The target was a P-loop containing nucleoside triphosphate hydrolase protein from unclassified Ackermannviridae, possibly a single domain of it.

Target sequence: MVTPSNVLVLCGRKGSGKDFLAAALMKNWEWTTQTQRLSFSDELRALAHDLFPWCPLDPSYEEKDQVIDHPDNVLGLTPRGVWLRLADNNDPSLRNVDPKILVNRFWAHHGAEIQSSHNREVTYIITDLRTPQEDELVERMGWPKVRIVEPNRERDDEDGIEEYVDSIRVDREWVHHRNGDGGFTKMIEELLA

Starting minibinder sequence: MAEKSRELVVLRLEGPDGKEFPALVLINVVGDEATVSWSLSPEPMDDELARKAIEAYRRRKAQ

The predicted pose of the binder on its target:
Amino acid sequence: MVTPSNVLVLCGRKGSGKDFLAAALMKNWEWTTQTQRLSFSDELRALAHDLFPWCPLDPSYEEKDQVIDHPDNVLGLTPRGVWLRLADNNDPSLRNVDPKILVNRFWAHHGAEIQSSHNREVTYIITDLRTPQEDELVERMGWPKVRIVEPNRERDDEDGIEEYVDSIRVDREWVHHRNGDGGFTKMIEELLA
Amino acid sequence: MAEKSRELVVLRLEGPDGKEFPALVLINVVGDEATVSWSLSPEPMDDELARKAIEAYRRRKAQ
């Protein structure tokens, strides 16, 4: 008997369409099991909200860079500012205490459910593999990795995180064409044909 | 020393009712042995469907 795996991992540079692909898979793949989206970065957002309840848990794209209007926000922080203070590798932060602190929290929250034989009917899509610590977990678990590539996107080649993301070993690359539906439509056609 | 490879592929498989469907399948090869370690498909990946997937994979590689 083949034991089915229940996790698919996506990676790629910011703005490559990872969330769009995850949504497309979830919408079109109701035929065997339910699918659920998970995110490594949700751990930092949840911690920030727990420590600073005035920091929104899921701010909009625009709200991430707006100063949070609250009397206890005496430092004038934006949500992004709170996250950076908590997790910046270059300053005292959670990751300086333990580089694995966030990925270990992810595993503590989700590991038992993911490994449960009773949840083989659920497929988890992790949408934001970006760090070596996360990749260590993914490689240890043997989960398949797909890189989403946007070939026409101008990118900052001097961004170290994005360079690391490009270096992650993956099992398949899928191309997203920003000017149309080519890459995502073609991939969905392969999976549905 | 046995060679090892790992490839995620889209394969067209035939279910017990004769209907074809696409499946996303992770194939691991060690020497002459091939296994399916992960799948996303309309039909559960039991031992029979896994054998079909390995056969389909090998046919594609022989071309």
């Amino acid at each position: 008997m083949v034991t089915p795996s229940n996790v698919l991992v996506l990676c790629g540079r910011k703005g490559s369409g990872k969330d769009f692909l995850a949504a497309a898979l979830m919408k079109n793949w109701e035929w065997t099991t339910q699918t659920q989206r998970l995110s490594f970065s949700d751990e930092l957002r949840a911690l920030a909200h727990d420590l600073f309840p005035w920091c929104p848990l899921d701010p909009s794209y625009e709200e991430k860079d707006q100063v949070i209007d609250h009397p206890d926000n005496v430092l004038g922080l934006t949500p992004r500012g709170v996250w950076l203070r908590l997790a910046d590798n270059n300053d005292p932060s959670l990751r300086n205490v333990d580089p694995k602190i966030l990925v270990n929290r992810f595993w503590a929250h989700h590991g038992a459910e993911i490994q449960s034989s009773h949840n083989r009917e659920v497929t988890y899509i992790i949408t934001d593999l970006r760090t070596p610590q996360e990749d260590e977990l993914v490689e240890r678990m043997g989960w398949p990795k797909v890189r989403i590539v946007e070939p026409n996107r101008e990118r900052d080649d001097e961004d170290g995180i994005e360079e690391y993301v490009d270096s992650i070993r993956v099992d398949r690359e899928w191309v997203h064409h920003r000017n149309g539906d080519g890459g995502f439509t073609k991939m969905i056609e392969e999976l549905l044909a | 020393m046995a060679e090892k490879s790992r490839e995620l592929v889209v394969l067209r498989l035939e279910g017990p009712d004769g209907k074809e469907f696409p499946a996303l399948v992770l194939i691991n090869v060690v020497g002459d042995e091939a296994t399916v370690s992960w799948s996303l498909s309309p039909e559960p990946m039991d031992d029979e469907l896994a054998r079909k997937a390995i056969e389909a994979y090998r046919r594609r590689k022989a071309q």

Nothing here was measured experimentally; all structures and effects on binding are computational predictions.

The first variant, with proline in place of the binder's Ser41 and glycine in place of Pro42, came out behind the starting design in the prediction. In this loop, Ser41 had only grazed the target's Trp29 and Thr32, while Pro42 lay against Trp31. The new proline met both tryptophans, but the glycine merely brushed Thr33. Moving the rigid ring and adding a flexible residue may have unsettled the loop. The starting design remained the parent.

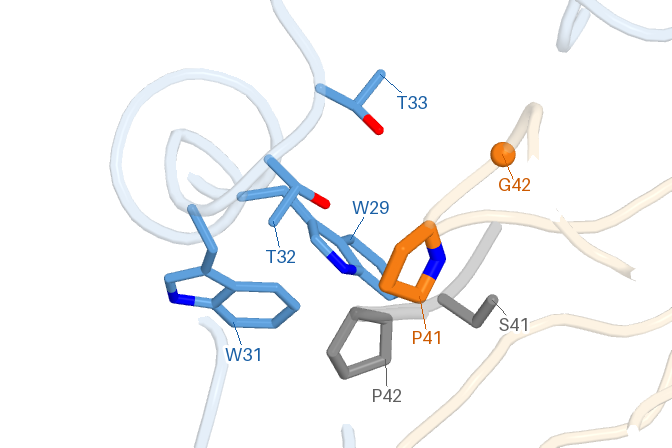
Proline in place of Ser41 and glycine in place of Pro42 near the target's Trp29, Trp31, Thr32 and Thr33, with old side chains gray, new ones orange and target residues blue. Here and below, any dashes link polar atoms that lie close in one sampled model; a bond that most other predictions lack is treated as absent in the text.

Proline in place of Val10, together with phenylalanine in place of Pro22, was computed to be strongly favorable. On the binder's first strand, position 10 traded the target's Glu190 for Arg172, Leu191 and Leu192. On the second, position 22 went from touching Leu191 and Ala193 to nestling among Trp29, Trp31, Ile188, Leu191 and Leu192, a greasy patch well suited to an aromatic ring.

Elsewhere, the binder's Glu7 gained a salt bridge to the target's Arg172, and its Leu8 and Ser41 formed backbone hydrogen bonds with Asp171 and Thr32, respectively. Binder Arg12 lost its bond to Ala193, and Leu40 left Trp29. Neither swap could be credited alone, and both were carried into the new parent.

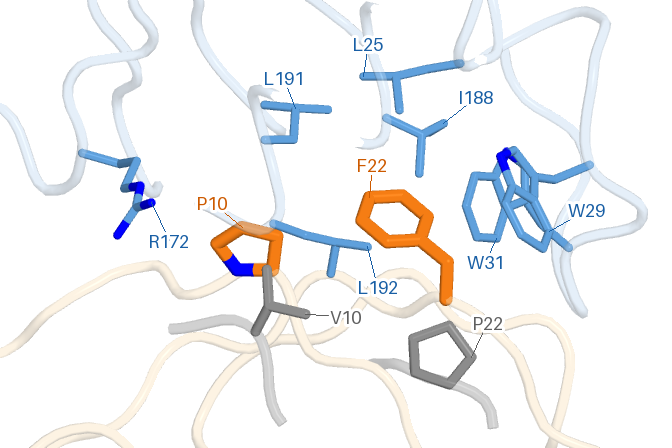
Proline in place of Val10 and phenylalanine in place of Pro22, with the target's Trp29, Trp31, Arg172, Ile188, Leu191 and Leu192.

With tryptophan in place of Phe22, the design was expected to be a much weaker binder. Phenylalanine had reached across the target's hydrophobic patch, whereas tryptophan only skimmed Ala193, and the binder's Pro44 also came away from Thr32. The double ring was probably too large to sit in the same space.

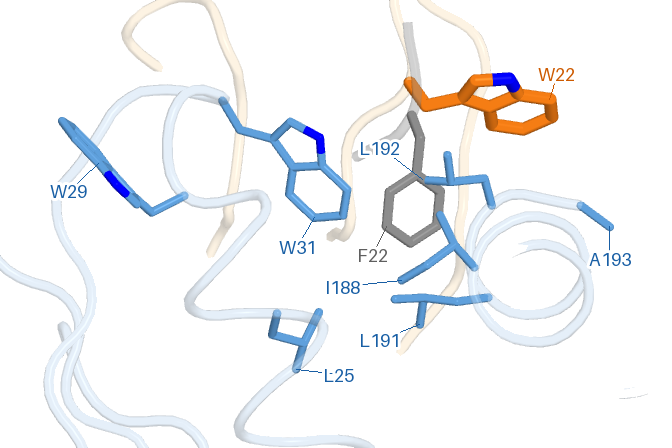
Tryptophan in place of Phe22, with the target's Trp29, Trp31, Ile188, Leu191, Leu192 and Ala193.

Phenylalanine in place of Leu24 and isoleucine in place of Leu40 were together predicted to be very harmful. Second-strand Leu24 had been in light contact with the target's Leu8 and Leu25, and the ring reached Trp29, Trp174 and Ile188. On the third strand, isoleucine added Trp29 to leucine's partners, Trp31 and Thr123. However, binder Phe22 lost Leu191 and Pro44 lost Thr32, suggesting that the new contacts came at the expense of the existing fit.

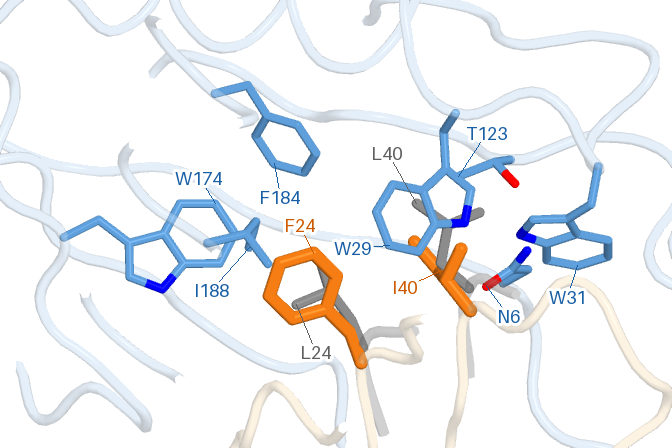
Phenylalanine in place of Leu24 and isoleucine in place of Leu40, with the target's Trp29, Trp31, Thr123, Trp174 and Ile188.

Tyrosine in place of Ser41 fell far behind the parent in the prediction. The serine had been hydrogen-bonded to the target's Thr32, backbone to backbone. Tyrosine lost that link and only glanced off Trp29 and Thr33, while binder Pro44 also left Thr32. A bulky ring seemed to keep the loop from lying close to the target.

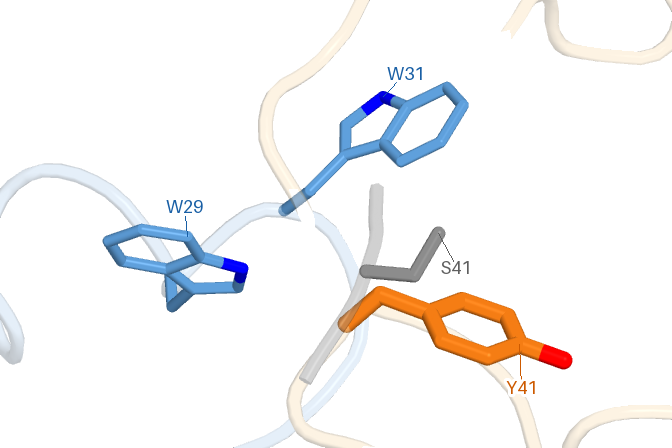
Tyrosine in place of Ser41, with the target's Trp29 and Trp31.

A variant with tryptophan in place of Pro10 and phenylalanine in place of Leu11 was computed to be highly unfavorable. Proline had rested on the target's Arg172, Leu191 and Leu192; tryptophan kept Leu192 and reached Leu25, Trp31, Trp174 and Ile188. Position 11 lost its faint touch on Leu192. Binder Phe22 was parted from Trp31 and Leu191, so the tryptophan may have competed with it for the same patch.

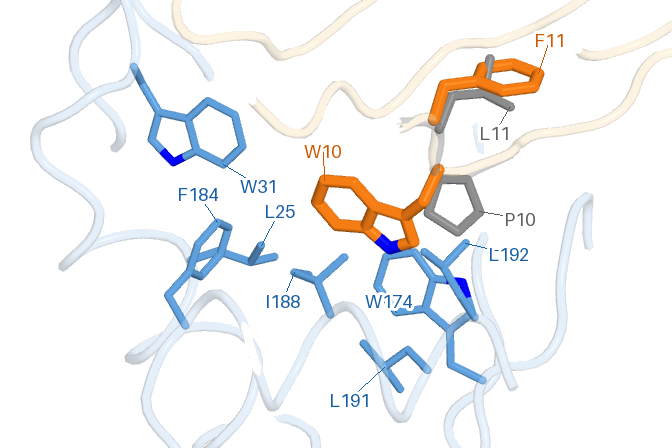
Tryptophan in place of Pro10 and phenylalanine in place of Leu11, with the target's Leu25, Trp31, Trp174, Ile188 and Leu192.

Phenylalanine in place of Leu40 was expected to hurt badly. The ring kept leucine's contacts with the target's Trp31 and Thr123 and added Leu25, Trp29 and Thr35. Yet the binder's Ser41 lost its hydrogen bonding to Thr32, and Glu7 its salt bridge to Arg172. The extra bulk probably nudged the binder out of alignment with these polar partners.

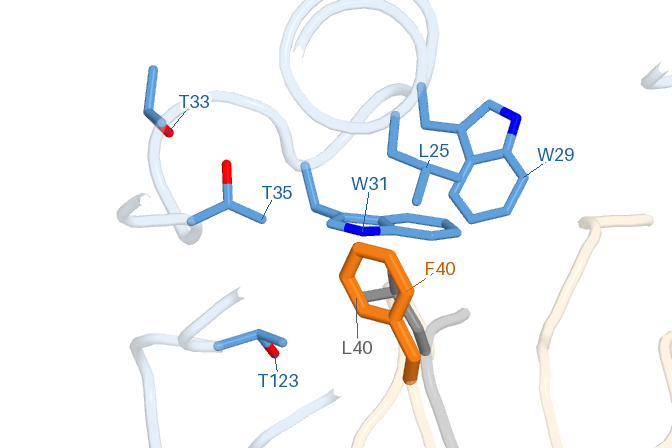
Phenylalanine in place of Leu40, with the target's Leu25, Trp29, Trp31, Thr35 and Thr123.

Lysine in place of Arg6, paired with phenylalanine in place of Leu11, gave what was expected to be a far weaker binder. On the first strand, Arg6 had hydrogen-bonded to the backbone of the target's Gly142 and Trp143 and formed a salt bridge with Asp171. Lysine still touched Asp171 and stayed near the positively charged Arg169, but made none of those bonds, perhaps because it lacks arginine's broad fan of hydrogen-bond donors. Phe11 again found no lasting partner and may have shared the blame.

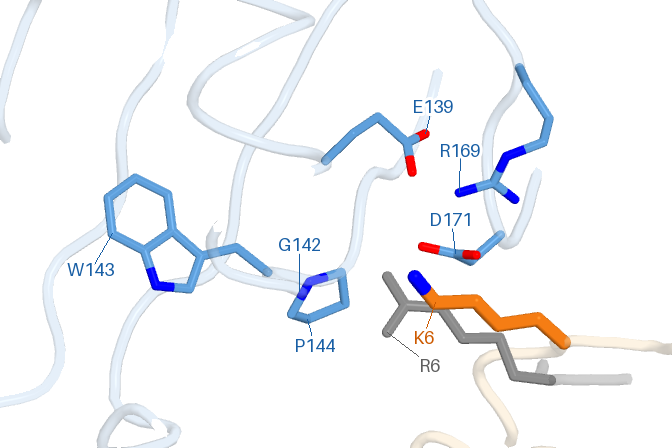
Lysine in place of Arg6, with the target's Gly142, Trp143, Arg169 and Asp171.

The combination of proline in place of Arg6 and alanine in place of Leu26 was predicted to be severely harmful. The variant could not be placed reliably on the target, leaving its contacts unknown. Proline could not have supplied arginine's bonds, and alanine was probably too short to cover the target's Pro144 and Asp171 as second-strand Leu26 had.

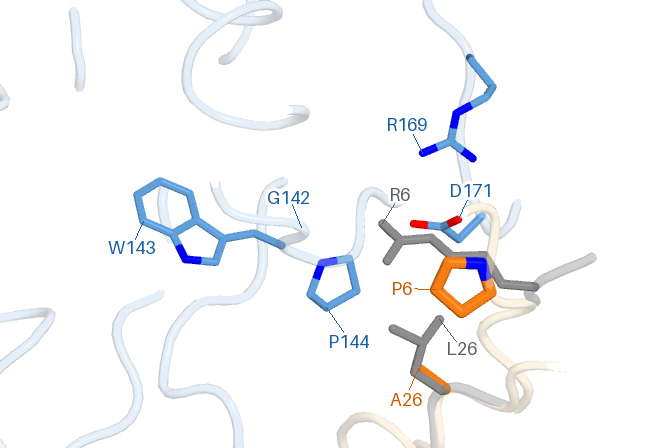
Proline in place of Arg6 and alanine in place of Leu26, laid onto the parent's pose beside the target's Gly142, Trp143, Pro144 and Asp171.

Phenylalanine in place of Pro10 and proline in place of Glu43 came out far behind in the prediction. The aromatic ring kept the target's Leu191 but exchanged Arg172 and Leu192 for Trp29 and Ile188. In the loop, position 43 lost its slight contact with Thr32. The binder's Glu7 salt bridge and Leu8 backbone bond both disappeared, suggesting that a large residue at position 10 had pulled the first strand out of place.

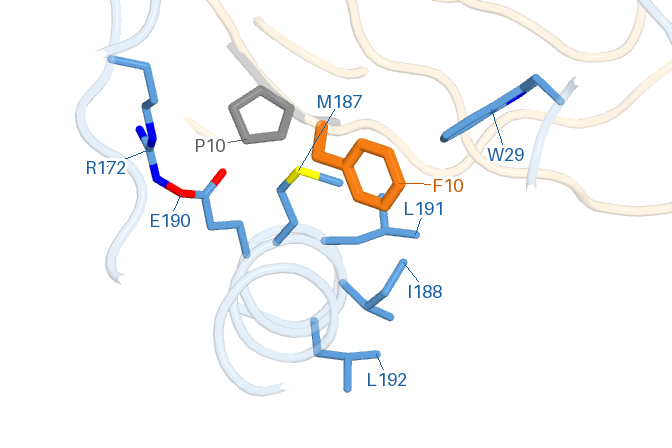
Phenylalanine in place of Pro10, with the target's Trp29, Arg172, Ile188, Leu191 and Leu192.

Valine in place of Pro10, along with glutamine in place of Trp38, was computed to be very unfavorable. No dependable binding arrangement emerged. Third-strand Trp38 had lain against the target's Ser5, Val7, Leu8 and Pro144, hydrogen-bonding to Ser5 and the Val7 backbone. Glutamine can donate hydrogen bonds but lacks that wide nonpolar face. Returning to valine may also have undone part of the earlier gain.

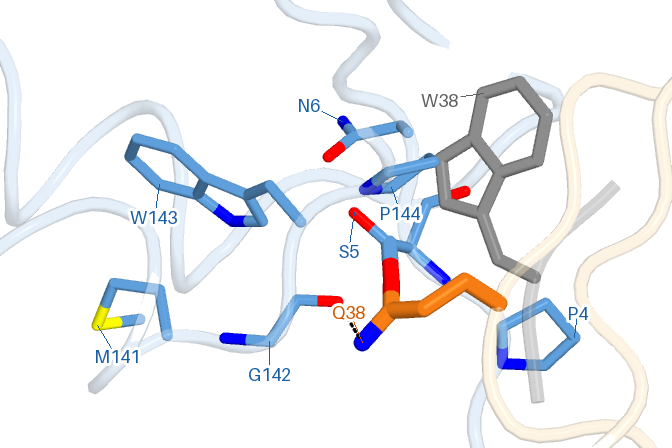
Glutamine in place of Trp38, with the target's Ser5, Asn6, Trp143 and Pro144.

Valine in place of Trp38 and phenylalanine in place of Ser41 were expected to hurt greatly. Here too, the binder's position was uncertain. Valine offered neither tryptophan's reach nor its ring NH, and phenylalanine may have disrupted the loop's bonding to the target's Thr32, as tyrosine had. Either could have accounted for the drop.

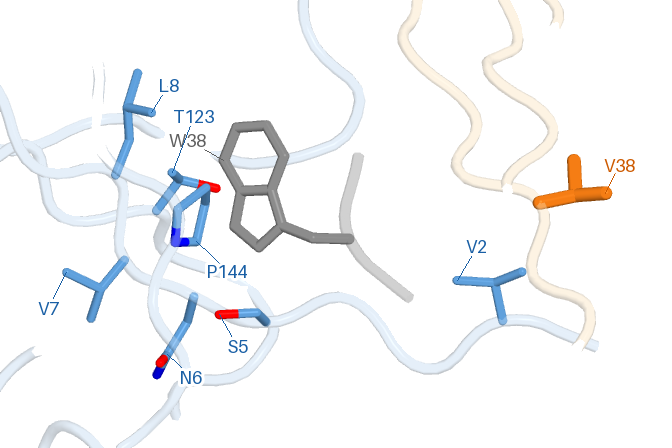
Valine in place of Trp38, laid onto the parent's pose beside the target's Ser5, Val7, Leu8 and Pro144.

Methionine in place of Leu11 was predicted to be harmful. Both side chains only grazed the target's Leu192, so the direct contact did not explain the result. Farther off, binder Arg6 lost its bond to Gly142, Phe22 lost Leu191, and Leu40 left Trp31. The binder's Leu24 and Leu40 both picked up Trp29, apparently without making up the difference.

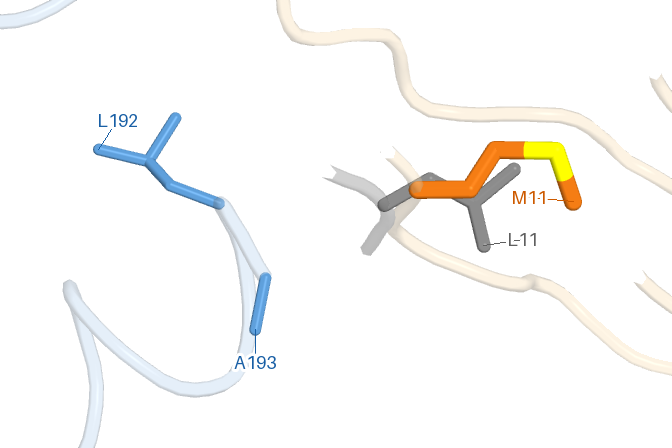
Methionine in place of Leu11, with the target's Leu192 and Ala193.

With glutamine in place of Glu7 and isoleucine in place of Ala50, the variant was expected to be a much weaker binder. Neutral glutamine gave up the salt bridge to the target's Arg172 and just brushed Asp171, while binder Phe22 lost Leu191. Position 50, in the binder's helix, had no consistent contact either way. The missing charge was the likelier cause, though an effect of isoleucine on the fold could not be excluded.

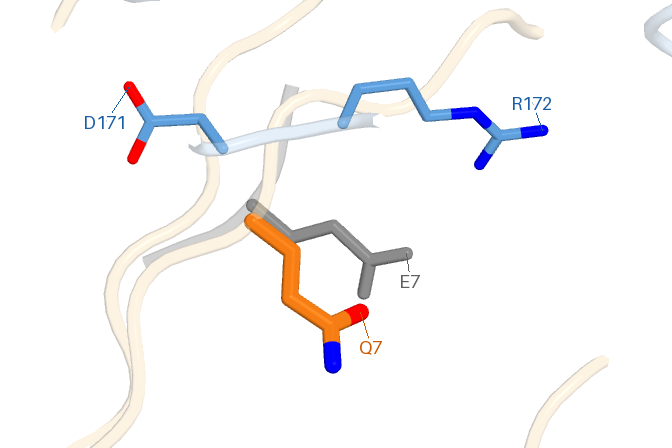
Glutamine in place of Glu7, with the target's Asp171 and Arg172.

Alanine in place of Val9 came out ahead in the prediction. Neither residue made lasting contact with the target, so the interface offered no direct explanation. The smaller side chain may have let the first strand settle differently next to Pro10. This variant became the parent.

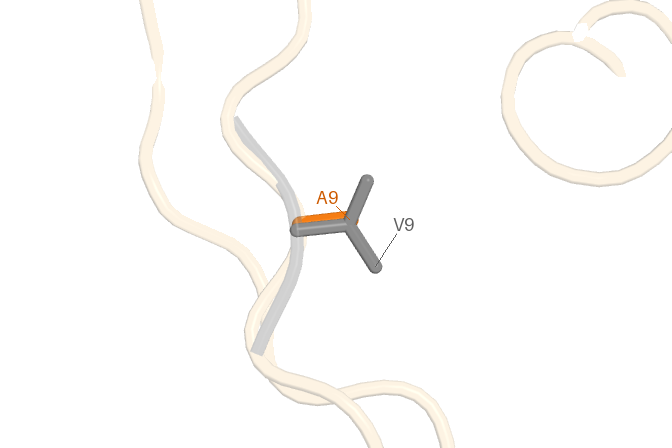
Alanine in place of Val9, with no target residue near enough to be drawn.

Lysine in place of the binder's Leu8 was computed to be strongly unfavorable. Leucine had lain against the target's Asp171 and paired with its backbone, whereas the lysine variant could not be positioned with any certainty. Although Asp171 is acidic, this spot seemed to need a nonpolar side chain, and nearby Arg172 may have repelled the added charge.

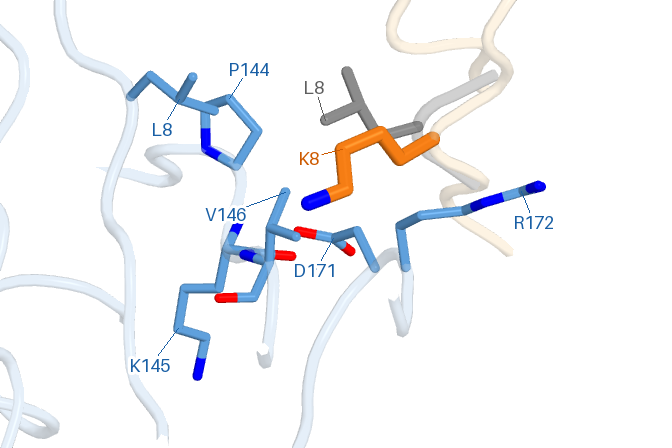
Lysine in place of the binder's Leu8, laid onto the parent's pose beside the target's Pro144, Val146, Asp171 and Arg172.

Valine in place of Leu24 was predicted to be very harmful. Leucine had touched the target's Leu25; valine met Trp174 instead, and the binder moved on the target. Its Arg6 no longer lay against Asp171, and the Glu7 salt bridge and Leu8 backbone bond were lost. Given the earlier phenylalanine variant, leucine's size and shape appeared to help seat the whole sheet.

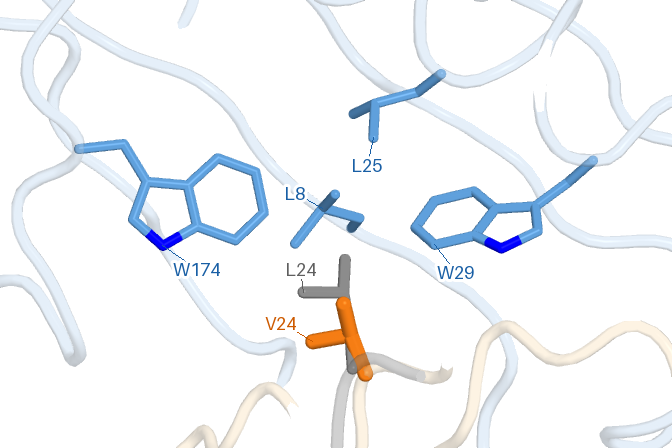
Valine in place of Leu24, with the target's Leu8, Leu25, Trp29 and Trp174.

The best design overall carried alanine in place of Val9, proline in place of Val10 and phenylalanine in place of Pro22. It was expected to be a far stronger binder than the starting design, and its interface was predicted with confidence.

Final sequence: MAEKSRELAPLRLEGPDGKEFFALVLINVVGDEATVSWSLSPEPMDDELARKAIEAYRRRKAQ

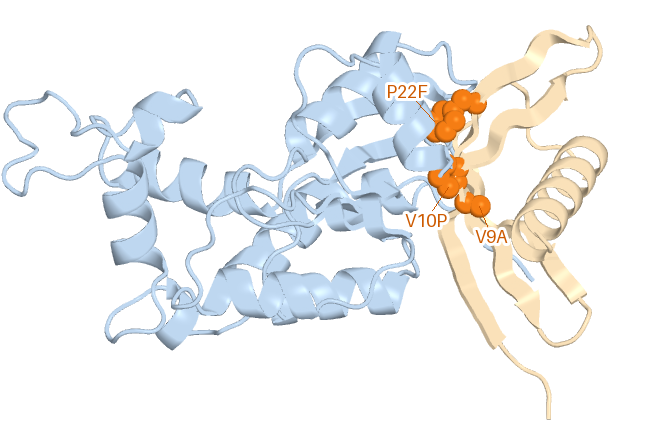
The whole final complex, with the target pale blue, the binder pale orange and side chains that differ from the start as orange spheres.

The predictions favored a binder that filled the target's hydrophobic patch while keeping its polar links aligned. Phenylalanine at binder position 22 suited the target's Trp29, Trp31, Ile188 and Leu192, with compact proline at 10 against Arg172 and Leu191. The first strand called for arginine at 6 to bond with Gly142, Trp143 and Asp171, an acidic residue at 7 for Arg172, leucine at 8 beside Asp171, and alanine at 9. Tryptophan at 38 covered the target's Ser5, Val7, Leu8 and Pro144. Leucines were preferred at 11, 24, 26 and 40, and the loop did best with Ser41 bonded to Thr32 and Pro42 against Trp31. The cases for Arg6, Glu7, Pro10, Leu26, Trp38 and Pro42 were less certain, since they rested on paired swaps.

The predictions argued against aromatic rings at 10, 24, 40 and 41, tryptophan at 22, lysine at 8, and smaller residues at 24 or 38. Larger side chains often touched more of the target, but those variants lost established contacts elsewhere and were computed to bind less well.